# A nanobody on the helical face of a DUF3572 protein

The surface covered by this nanobody lay mostly on helices of its target, a DUF3572 domain-containing protein. One helix presented charged side chains interspersed with valine, leucine and threonine. Nearby lay an arginine, a loop valine, and a helix end bearing histidine and acidic residues.

Target sequence: MPFSADRAEVLGLKALTWLAGNEELLPIFLGSSGASLSDLRDRVNDPEFLGAVLDFLLMDDSWVMAFCDHEGVPYPSLVEARATLPGGEQVHWT

Starting nanobody: QVQLVEYGGGSVQAGGYLRLSCVASGSDGEVLLFGWYRQAPGKERELVASITKGGATDYADSVKGRFTISRDNAKNTVYLQMNSLKPEDTAVYYCAAPVLSDRIRLYWGQGTQVTVSS

The two are predicted to dock like this:
Amino acid sequence: MPFSADRAEVLGLKALTWLAGNEELLPIFLGSSGASLSDLRDRVNDPEFLGAVLDFLLMDDSWVMAFCDHEGVPYPSLVEARATLPGGEQVHWT
Amino acid sequence: QVQLVEYGGGSVQAGGYLRLSCVASGSDGEVLLFGWYRQAPGKERELVASITKGGATDYADSVKGRFTISRDNAKNTVYLQMNSLKPEDTAVYYCAAPVLSDRIRLYWGQGTQVTVSS
């Protein structure tokens, strides 16, 4: 049941693909992250970039749901994938 | 332009096996990953398995341990070995692949029918 690094890489790449084809969200991602269109091409294998894509989708529950419905994966999968990719460790606040 | 063509569908008795293949043809870019999806009548399409160029895999829980995805990068071909088939595996199986060229584009095959009889 633990979310593997392989699974996180797969999901991150799928999220990038979905975002790259999303005419509404892609410009918002580029504007907020400072990334360029060439970064989508050049950084597909960069786990930190894949993490940034997941961070973007996680900003809005409706975006998470749209992507996960498209891929047929459970909604918690993005949070789990983000936590697995570089920079995903979060301080637990109680 | 990339085309995806699925092979290997058919009818089999429960407990049987099938092997699907999907060949990506065209010269436009790098296939980033292959995914197998399936859609049963009256149901939504669901992920079955995915594999990246580097061999990282993901499986739906319903097929884990029974199905194995693999790929041959030199032939741009992905395979799905389906063992211990159940009637609930009956569906049209689709191959999909994001391909990187000047942009990332998602391509889908036309699908191949898999029917598992009890």
């Amino acid at each position: 049941m633990p979310f593997s690094a392989d699974r996180a890489e797969v999901l991150g790449l799928k999220a990038l693909t979905w975002l790259a084809g999303n005419e509404e969200l892609l410009p918002i991602f580029l504007g907020s992250s400072g990334a360029s269109l060439s970064d989508l091409r050049d950084r597909v294998n960069d786990p930190e970039f894949l993490g940034a894509v997941l961070d973007f989708l996680l900003m809005d529950d409706s975006w998470v749901m749209a992507f996960c419905d498209h891929e047929g994966v459970p909604y918690p999968s993005l949070v789990e994938a983000r936590a697995t990719l570089p920079g995903g460790e979060q301080v637990h606040w109680t | 332009q990339v085309q995806l063509v699925e092979y290997g569908g058919g009818s089999v008795q429960a407990g049987g096996y099938l092997r699907l293949s999907c060949v990506a043809s065209g010269s436009d870019g790098e296939v980033l990953l292959f995914g197998w999806y399936r859609q049963a009548p009256g149901k939504e399409r669901e992920l079955v398995a995915s594999i990246t160029k580097g061999g990282a895999t993901d499986y739906a829980d319903s097929v884990k341990g029974r199905f194995t995805i693999s790929r041959d990068n030199a032939k741009n071909t992905v395979y799905l070995q389906m063992n211990s088939l159940k009637p609930e595996d009956t569906a049209v199986y689709y191959c999909a692949a994001p391909v990187l060229s000047d942009r990332i584009r998602l391509y889908w095959g036309q699908g191949t029918q898999v029917t598992v009889s009890s």

Every structure described here, and every gain, loss or tie in binding, was a computational estimate rather than a measurement. Residues are numbered sequentially along each chain, not by an antibody scheme. A script chose the mutations, and each candidate was built from and compared with the incumbent, the best design up to that point.

## CDR2 and the neighbouring loops

The first candidate was S50E+D58E. In the binder's CDR2, Ser50 hydrogen-bonded to the target's Lys14, while Asp58 formed a salt bridge with the target's Arg7 and lay against Arg7 and Val10. Predicted binding went down sharply, and the complex could not be modelled reliably. Glutamate suited both basic partners in charge, so the likelier problem was length: a longer side chain can overshoot a partner already within reach. Either mutation could have been responsible.

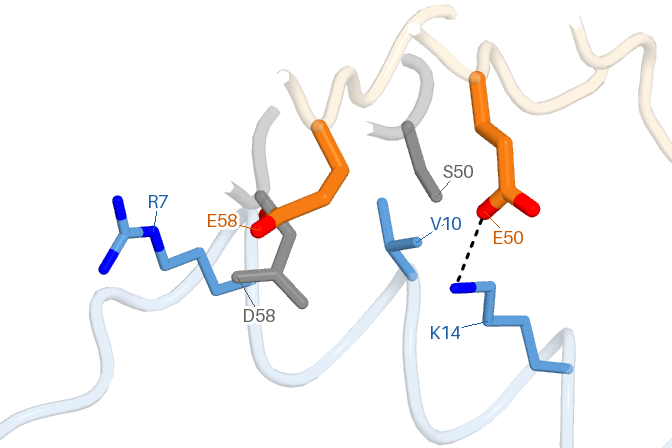
S50E+D58E beside the target's Arg7, Val10 and Lys14, with old side chains in gray, new ones in orange and target residues in blue. Each close-up shows one of several predicted models, with close polar atoms joined by dashes; the text goes by what most predictions agree on, which may be fewer bonds.

A56R+P98A altered the binder's Ala56, which rested on the target's Asp6, and Pro98 in CDR3, which rested on the target's Thr17. Under these mutations the interface was predicted to become far weaker. No dependable arrangement emerged. Arginine might have paired with Asp6, but it may have been too large for the site, and its effect could not be separated from that of replacing the proline.

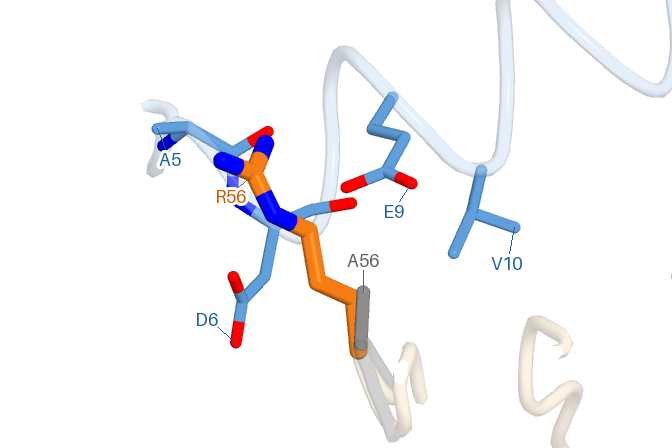
A56R overlaid on the earlier design's pose, near the target's Ala5, Asp6, Glu9 and Val10.

L32K replaced a CDR1 leucine that lay against the target's Val44. For this candidate, expected binding was far weaker than the incumbent's, and its placement on the target was uncertain. A plausible reason was that valine offers a charged amine nothing in return for the water it must shed.

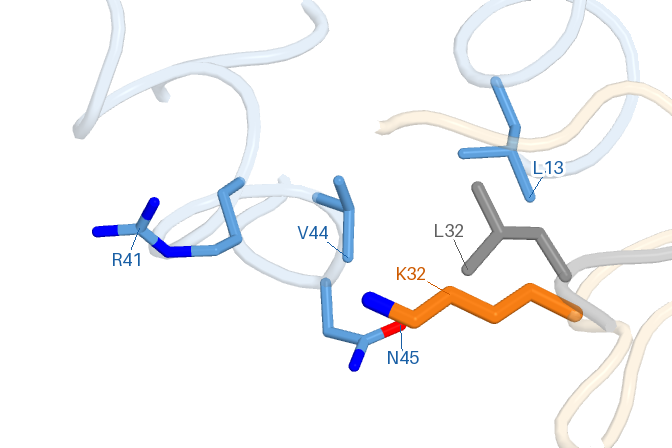
L32K overlaid on the earlier design's pose, with the target's Leu13, Arg41, Val44 and Asn45.

S50T+S101N changed the binder's serine that bonded to the target's Lys14, along with a CDR3 serine that grazed the target's Arg41. Built from the still unchanged starting design, it was predicted to be much the weaker binder. No trustworthy model of its contacts resulted. Threonine keeps a hydroxyl but adds a methyl branch, which could have crowded the approach to Lys14, although the asparagine might equally have been at fault.

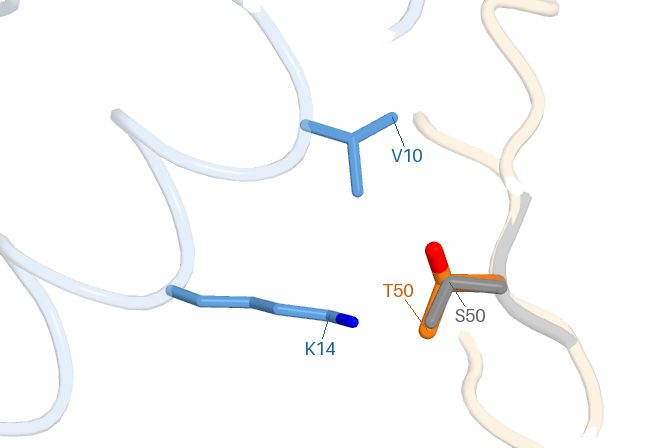
S50T beside the target's Val10 and Lys14.

Next came D58W+L106N, at the binder's aspartate paired with the target's Arg7 and at a CDR3 leucine that brushed the target's His70. The pair hurt predicted binding badly and left the docking unresolved. Tryptophan cannot form a salt bridge and needs far more room than aspartate, which suggested a cause without clearing the asparagine.

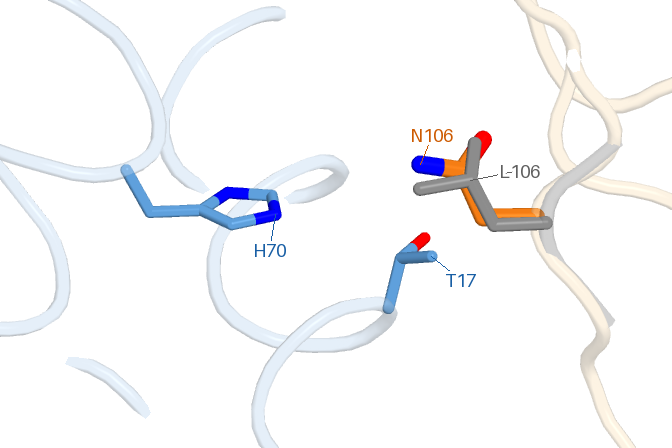
L106N overlaid on the earlier design's pose, near the target's Thr17 and His70.

## The loops over Val10 and Thr17 of the target

P98Q changed only the binder's proline lying on the target's Thr17. Predicted binding went down, and no well-defined complex was obtained. Glutamine's long polar side chain may have fitted poorly where the compact ring had met the helix.

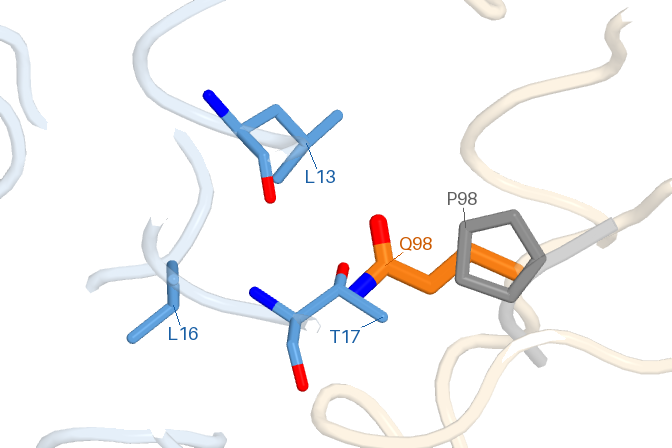
P98Q overlaid on the earlier design's pose, near the target's Leu13, Leu16 and Thr17.

T52S removed a methyl group from the CDR2 threonine that leaned on the target's Val10. Under T52S, the modelled interface became neither stronger nor weaker. The serine gave up that packing and only skimmed the target's Glu9 and Leu13, suggesting that the methyl contributed little. The incumbent kept its threonine.

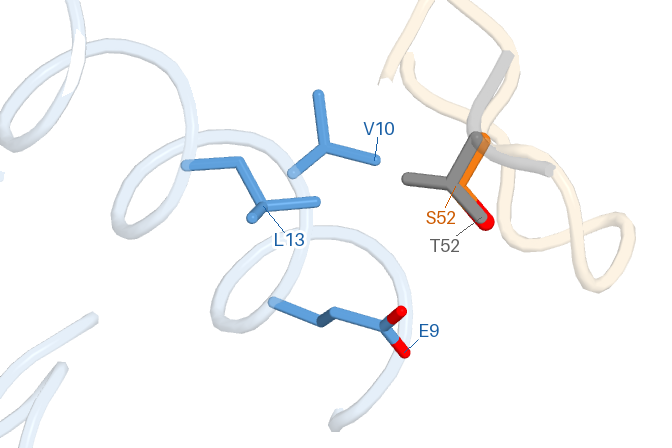
T52S with the target's Glu9, Val10 and Leu13.

P98G removed the side chain with which the binder's position 98 met the target's Thr17. For this candidate, expected binding was stronger than the incumbent's, and it became the new incumbent. Glycine made only glancing contact with Thr17, so added packing at this position did not explain the gain. Its small size or backbone freedom may have let CDR3 settle more comfortably.

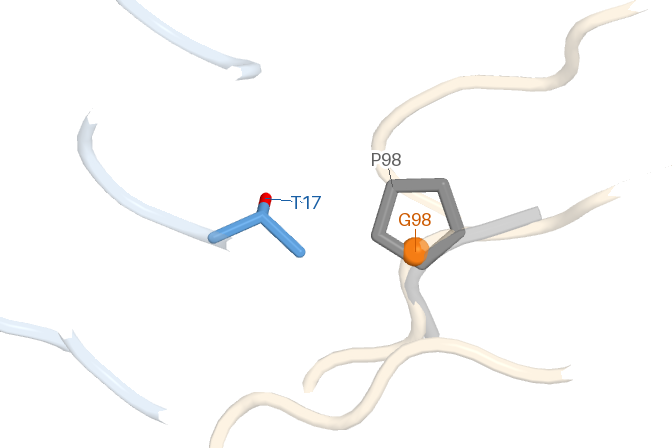
P98G beside the target's Thr17.

## The CDR1 and CDR2 flanks

L32K was then tested in the Gly98 background, where the binder's Leu32 touched the target's Leu13 as well as Val44. The resulting candidate was predicted to be the weaker binder. It docked differently, with Lys32 forming a salt bridge to the target's Asp61. The new ion pair apparently did not repay the loss of the original fit.

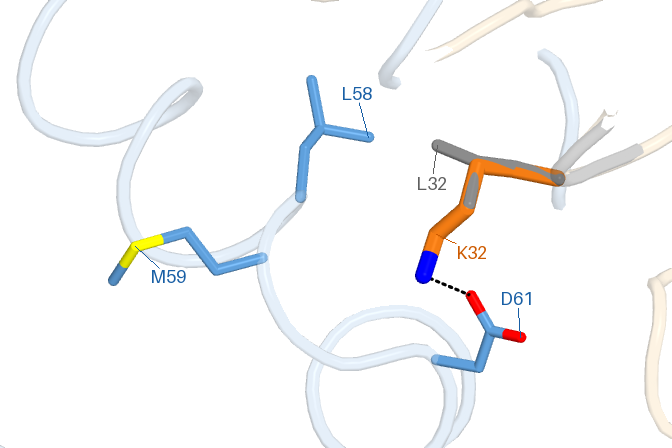
L32K near the target's Leu58, Met59 and Asp61, with the old binder overlaid on the new pose.

A56Y+T57N concerned adjacent CDR2 residues. The binder's Ala56 now sat against the target's Asp6 and Glu9, while Thr57 lightly touched the target's Asp6, Arg7 and Val10. The mutations hurt predicted binding severely, and no reliable pose was found. Like the earlier arginine, tyrosine may have been too bulky at position 56, but neither was tested alone.

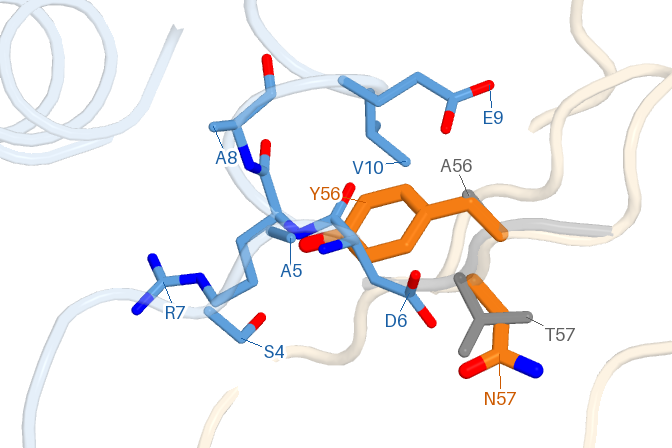
A56Y+T57N overlaid on the earlier design's pose, along the target's Ser4 to Val10.

## CDR3 between the target's Arg41 and His70

S101T added a methyl group to the binder's serine at the fringe of the target's Arg41. Predicted binding stayed about where it was, and the mutation was not retained. Threonine met Arg41 just as faintly, while the binder's Ile104 lost its packing on the target's Ala20. The result was consistent with a peripheral position.

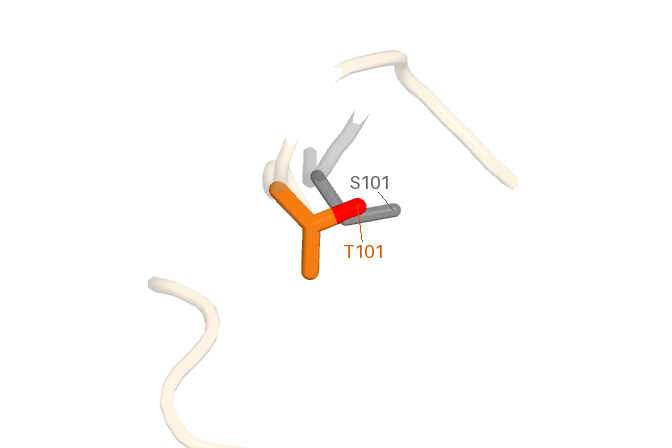
S101T, with no target residue close enough to be drawn.

G98R placed arginine at the binder's glycine, which only just reached the target's Thr17. Under G98R, the interface was predicted to become far weaker, and the model offered no convincing complex. Together with the glutamine and glycine results, this suggested little room for a long side chain. A positive charge near the target's Lys14 may have added to the cost.

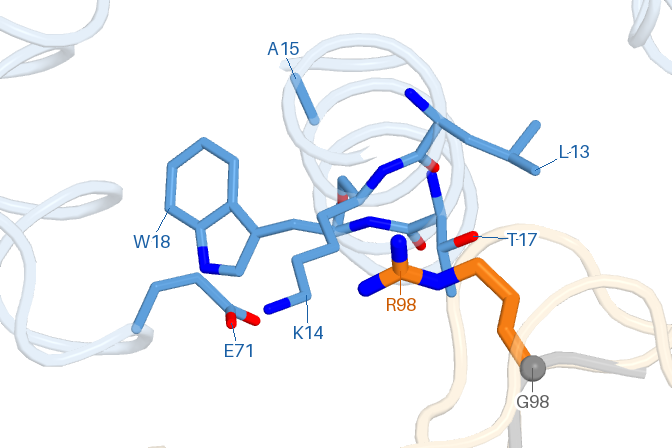
G98R overlaid on the earlier design's pose, near the target's Leu13, Lys14, Thr17, Trp18 and Glu71.

V99I+L106E changed the binder's Val99, which had no persistent target contact, and Leu106, which brushed the target's Thr17 and His70. For this candidate, expected binding was far stronger than the incumbent's, and both mutations were carried forward. Ile99 still made no lasting contact, but Glu106 lay against His70 and hydrogen-bonded to it, despite the like charge of the target's nearby Glu71. The binder's framework Leu47 also gained a backbone-to-backbone hydrogen bond with the target's Gly72. Meanwhile the binder's Leu32, Leu100 and Ile104 lost packing on the target's Leu13, Val44 and Ala20, respectively. A carboxylate is a good acceptor for a histidine hydrogen bond, making Glu106 an attractive explanation, but an effect of Ile99 on loop shape could not be excluded.

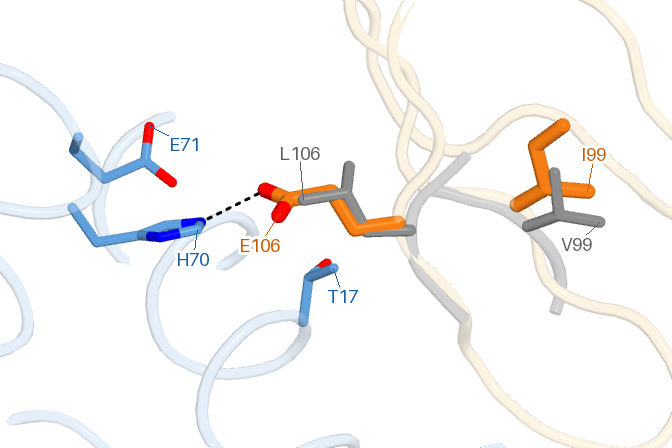
V99I+L106E with the target's Thr17, His70 and Glu71.

S101T was tried again in this background, where the binder's Ser101 still only grazed the target's Arg41. The candidate was predicted to be the stronger binder and replaced the incumbent. Thr101 itself came no more firmly into contact, but the binder's Leu100 regained the target's Val44 and its Arg103 settled on the target's Ala20. The binder's Leu33 and Thr52 lost packing on the target's Leu13, and its Glu44 approached the like-charged Asp69 of the target. The benefit was probably indirect, perhaps a shift in CDR3 that depended on the preceding mutations.

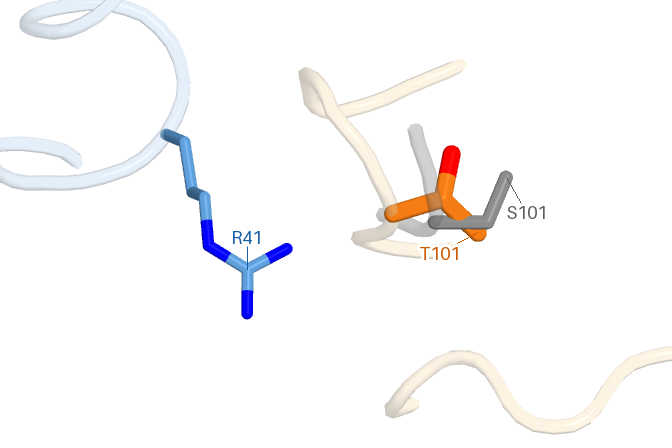
S101T beside the target's Arg41.

## The leucines facing the target's Val44 and Lys14

L32K was next applied to this incumbent, whose Leu32 rested on the target's Val44. It hurt predicted binding greatly. Lysine kept only a faint touch on Val44, and renewed packing of the binder's Leu33 on the target's Leu13 did not compensate. Lysine had thus fared poorly in three backgrounds, pointing to a preference for a nonpolar side chain here.

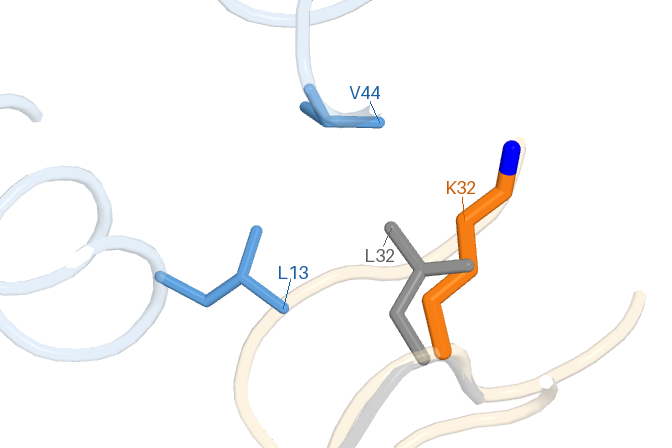
L32K with the target's Leu13 and Val44.

L33D+L100K replaced the binder's Leu33, which lay along the target's Lys14, and Leu100, which covered the target's Arg41 and Val44. Predicted binding went down steeply, with no credible pose to inspect. Aspartate complemented Lys14 in charge but could not replace leucine's packing along its hydrocarbon stem, and lysine would have brought a positive charge towards Arg41. Either could have accounted for the loss.

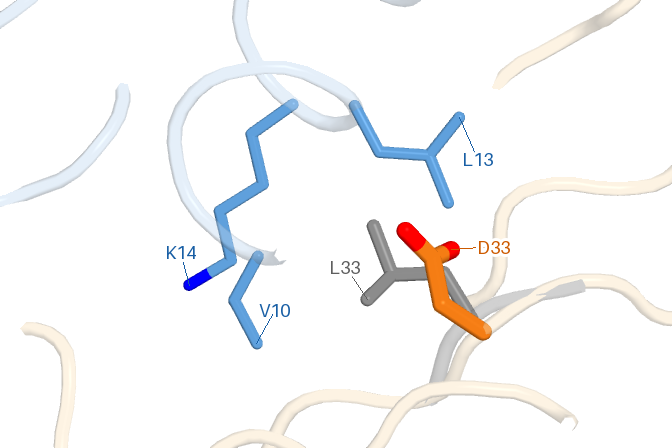
L33D overlaid on the earlier design's pose, near the target's Val10, Leu13 and Lys14.

## The interface as a whole

The best design carried P98G+V99I+S101T+L106E, all in CDR3. Its complex was modelled with confidence, and it was predicted to bind far better than the starting nanobody.

Final nanobody: QVQLVEYGGGSVQAGGYLRLSCVASGSDGEVLLFGWYRQAPGKERELVASITKGGATDYADSVKGRFTISRDNAKNTVYLQMNSLKPEDTAVYYCAAGILTDRIREYWGQGTQVTVSS

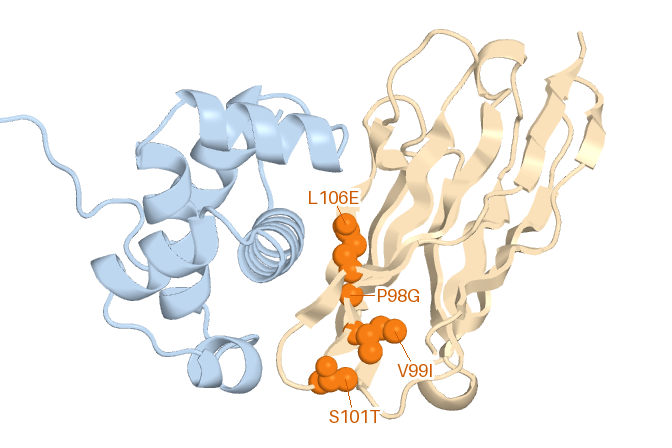
The whole final complex, with the target in pale blue, the binder in pale orange and side chains that differ from the start as orange spheres.

The predictions favored nonpolar cover for the middle of this surface: the binder's Leu32 and Leu100 on the target's Val44, Leu33 along Lys14, and Ile104 over Leu13, Leu16 and Thr17. Polar contacts completed the fit. The binder's short Ser50 and Asp58 met the target's Lys14 and Arg7, its framework Tyr37 bonded to Lys14 and Glu71, and its Arg45, Leu47 and Arg103 bonded to the target's backbone at His70, Gly72 and Ala20.

Within CDR3, the predictions favored glycine at 98, a glutamate at 106 reaching the target's His70 together with isoleucine at 99, and threonine at 101 once that pair was present. Position 52 accepted serine or threonine. They disfavored lysine at 32 and long side chains at 98. Less certainly, because those mutations came in pairs, they also disfavored larger residues at 50, 56 and 58 and charges at 33 and 100, even where an opposite charge lay close by on the target.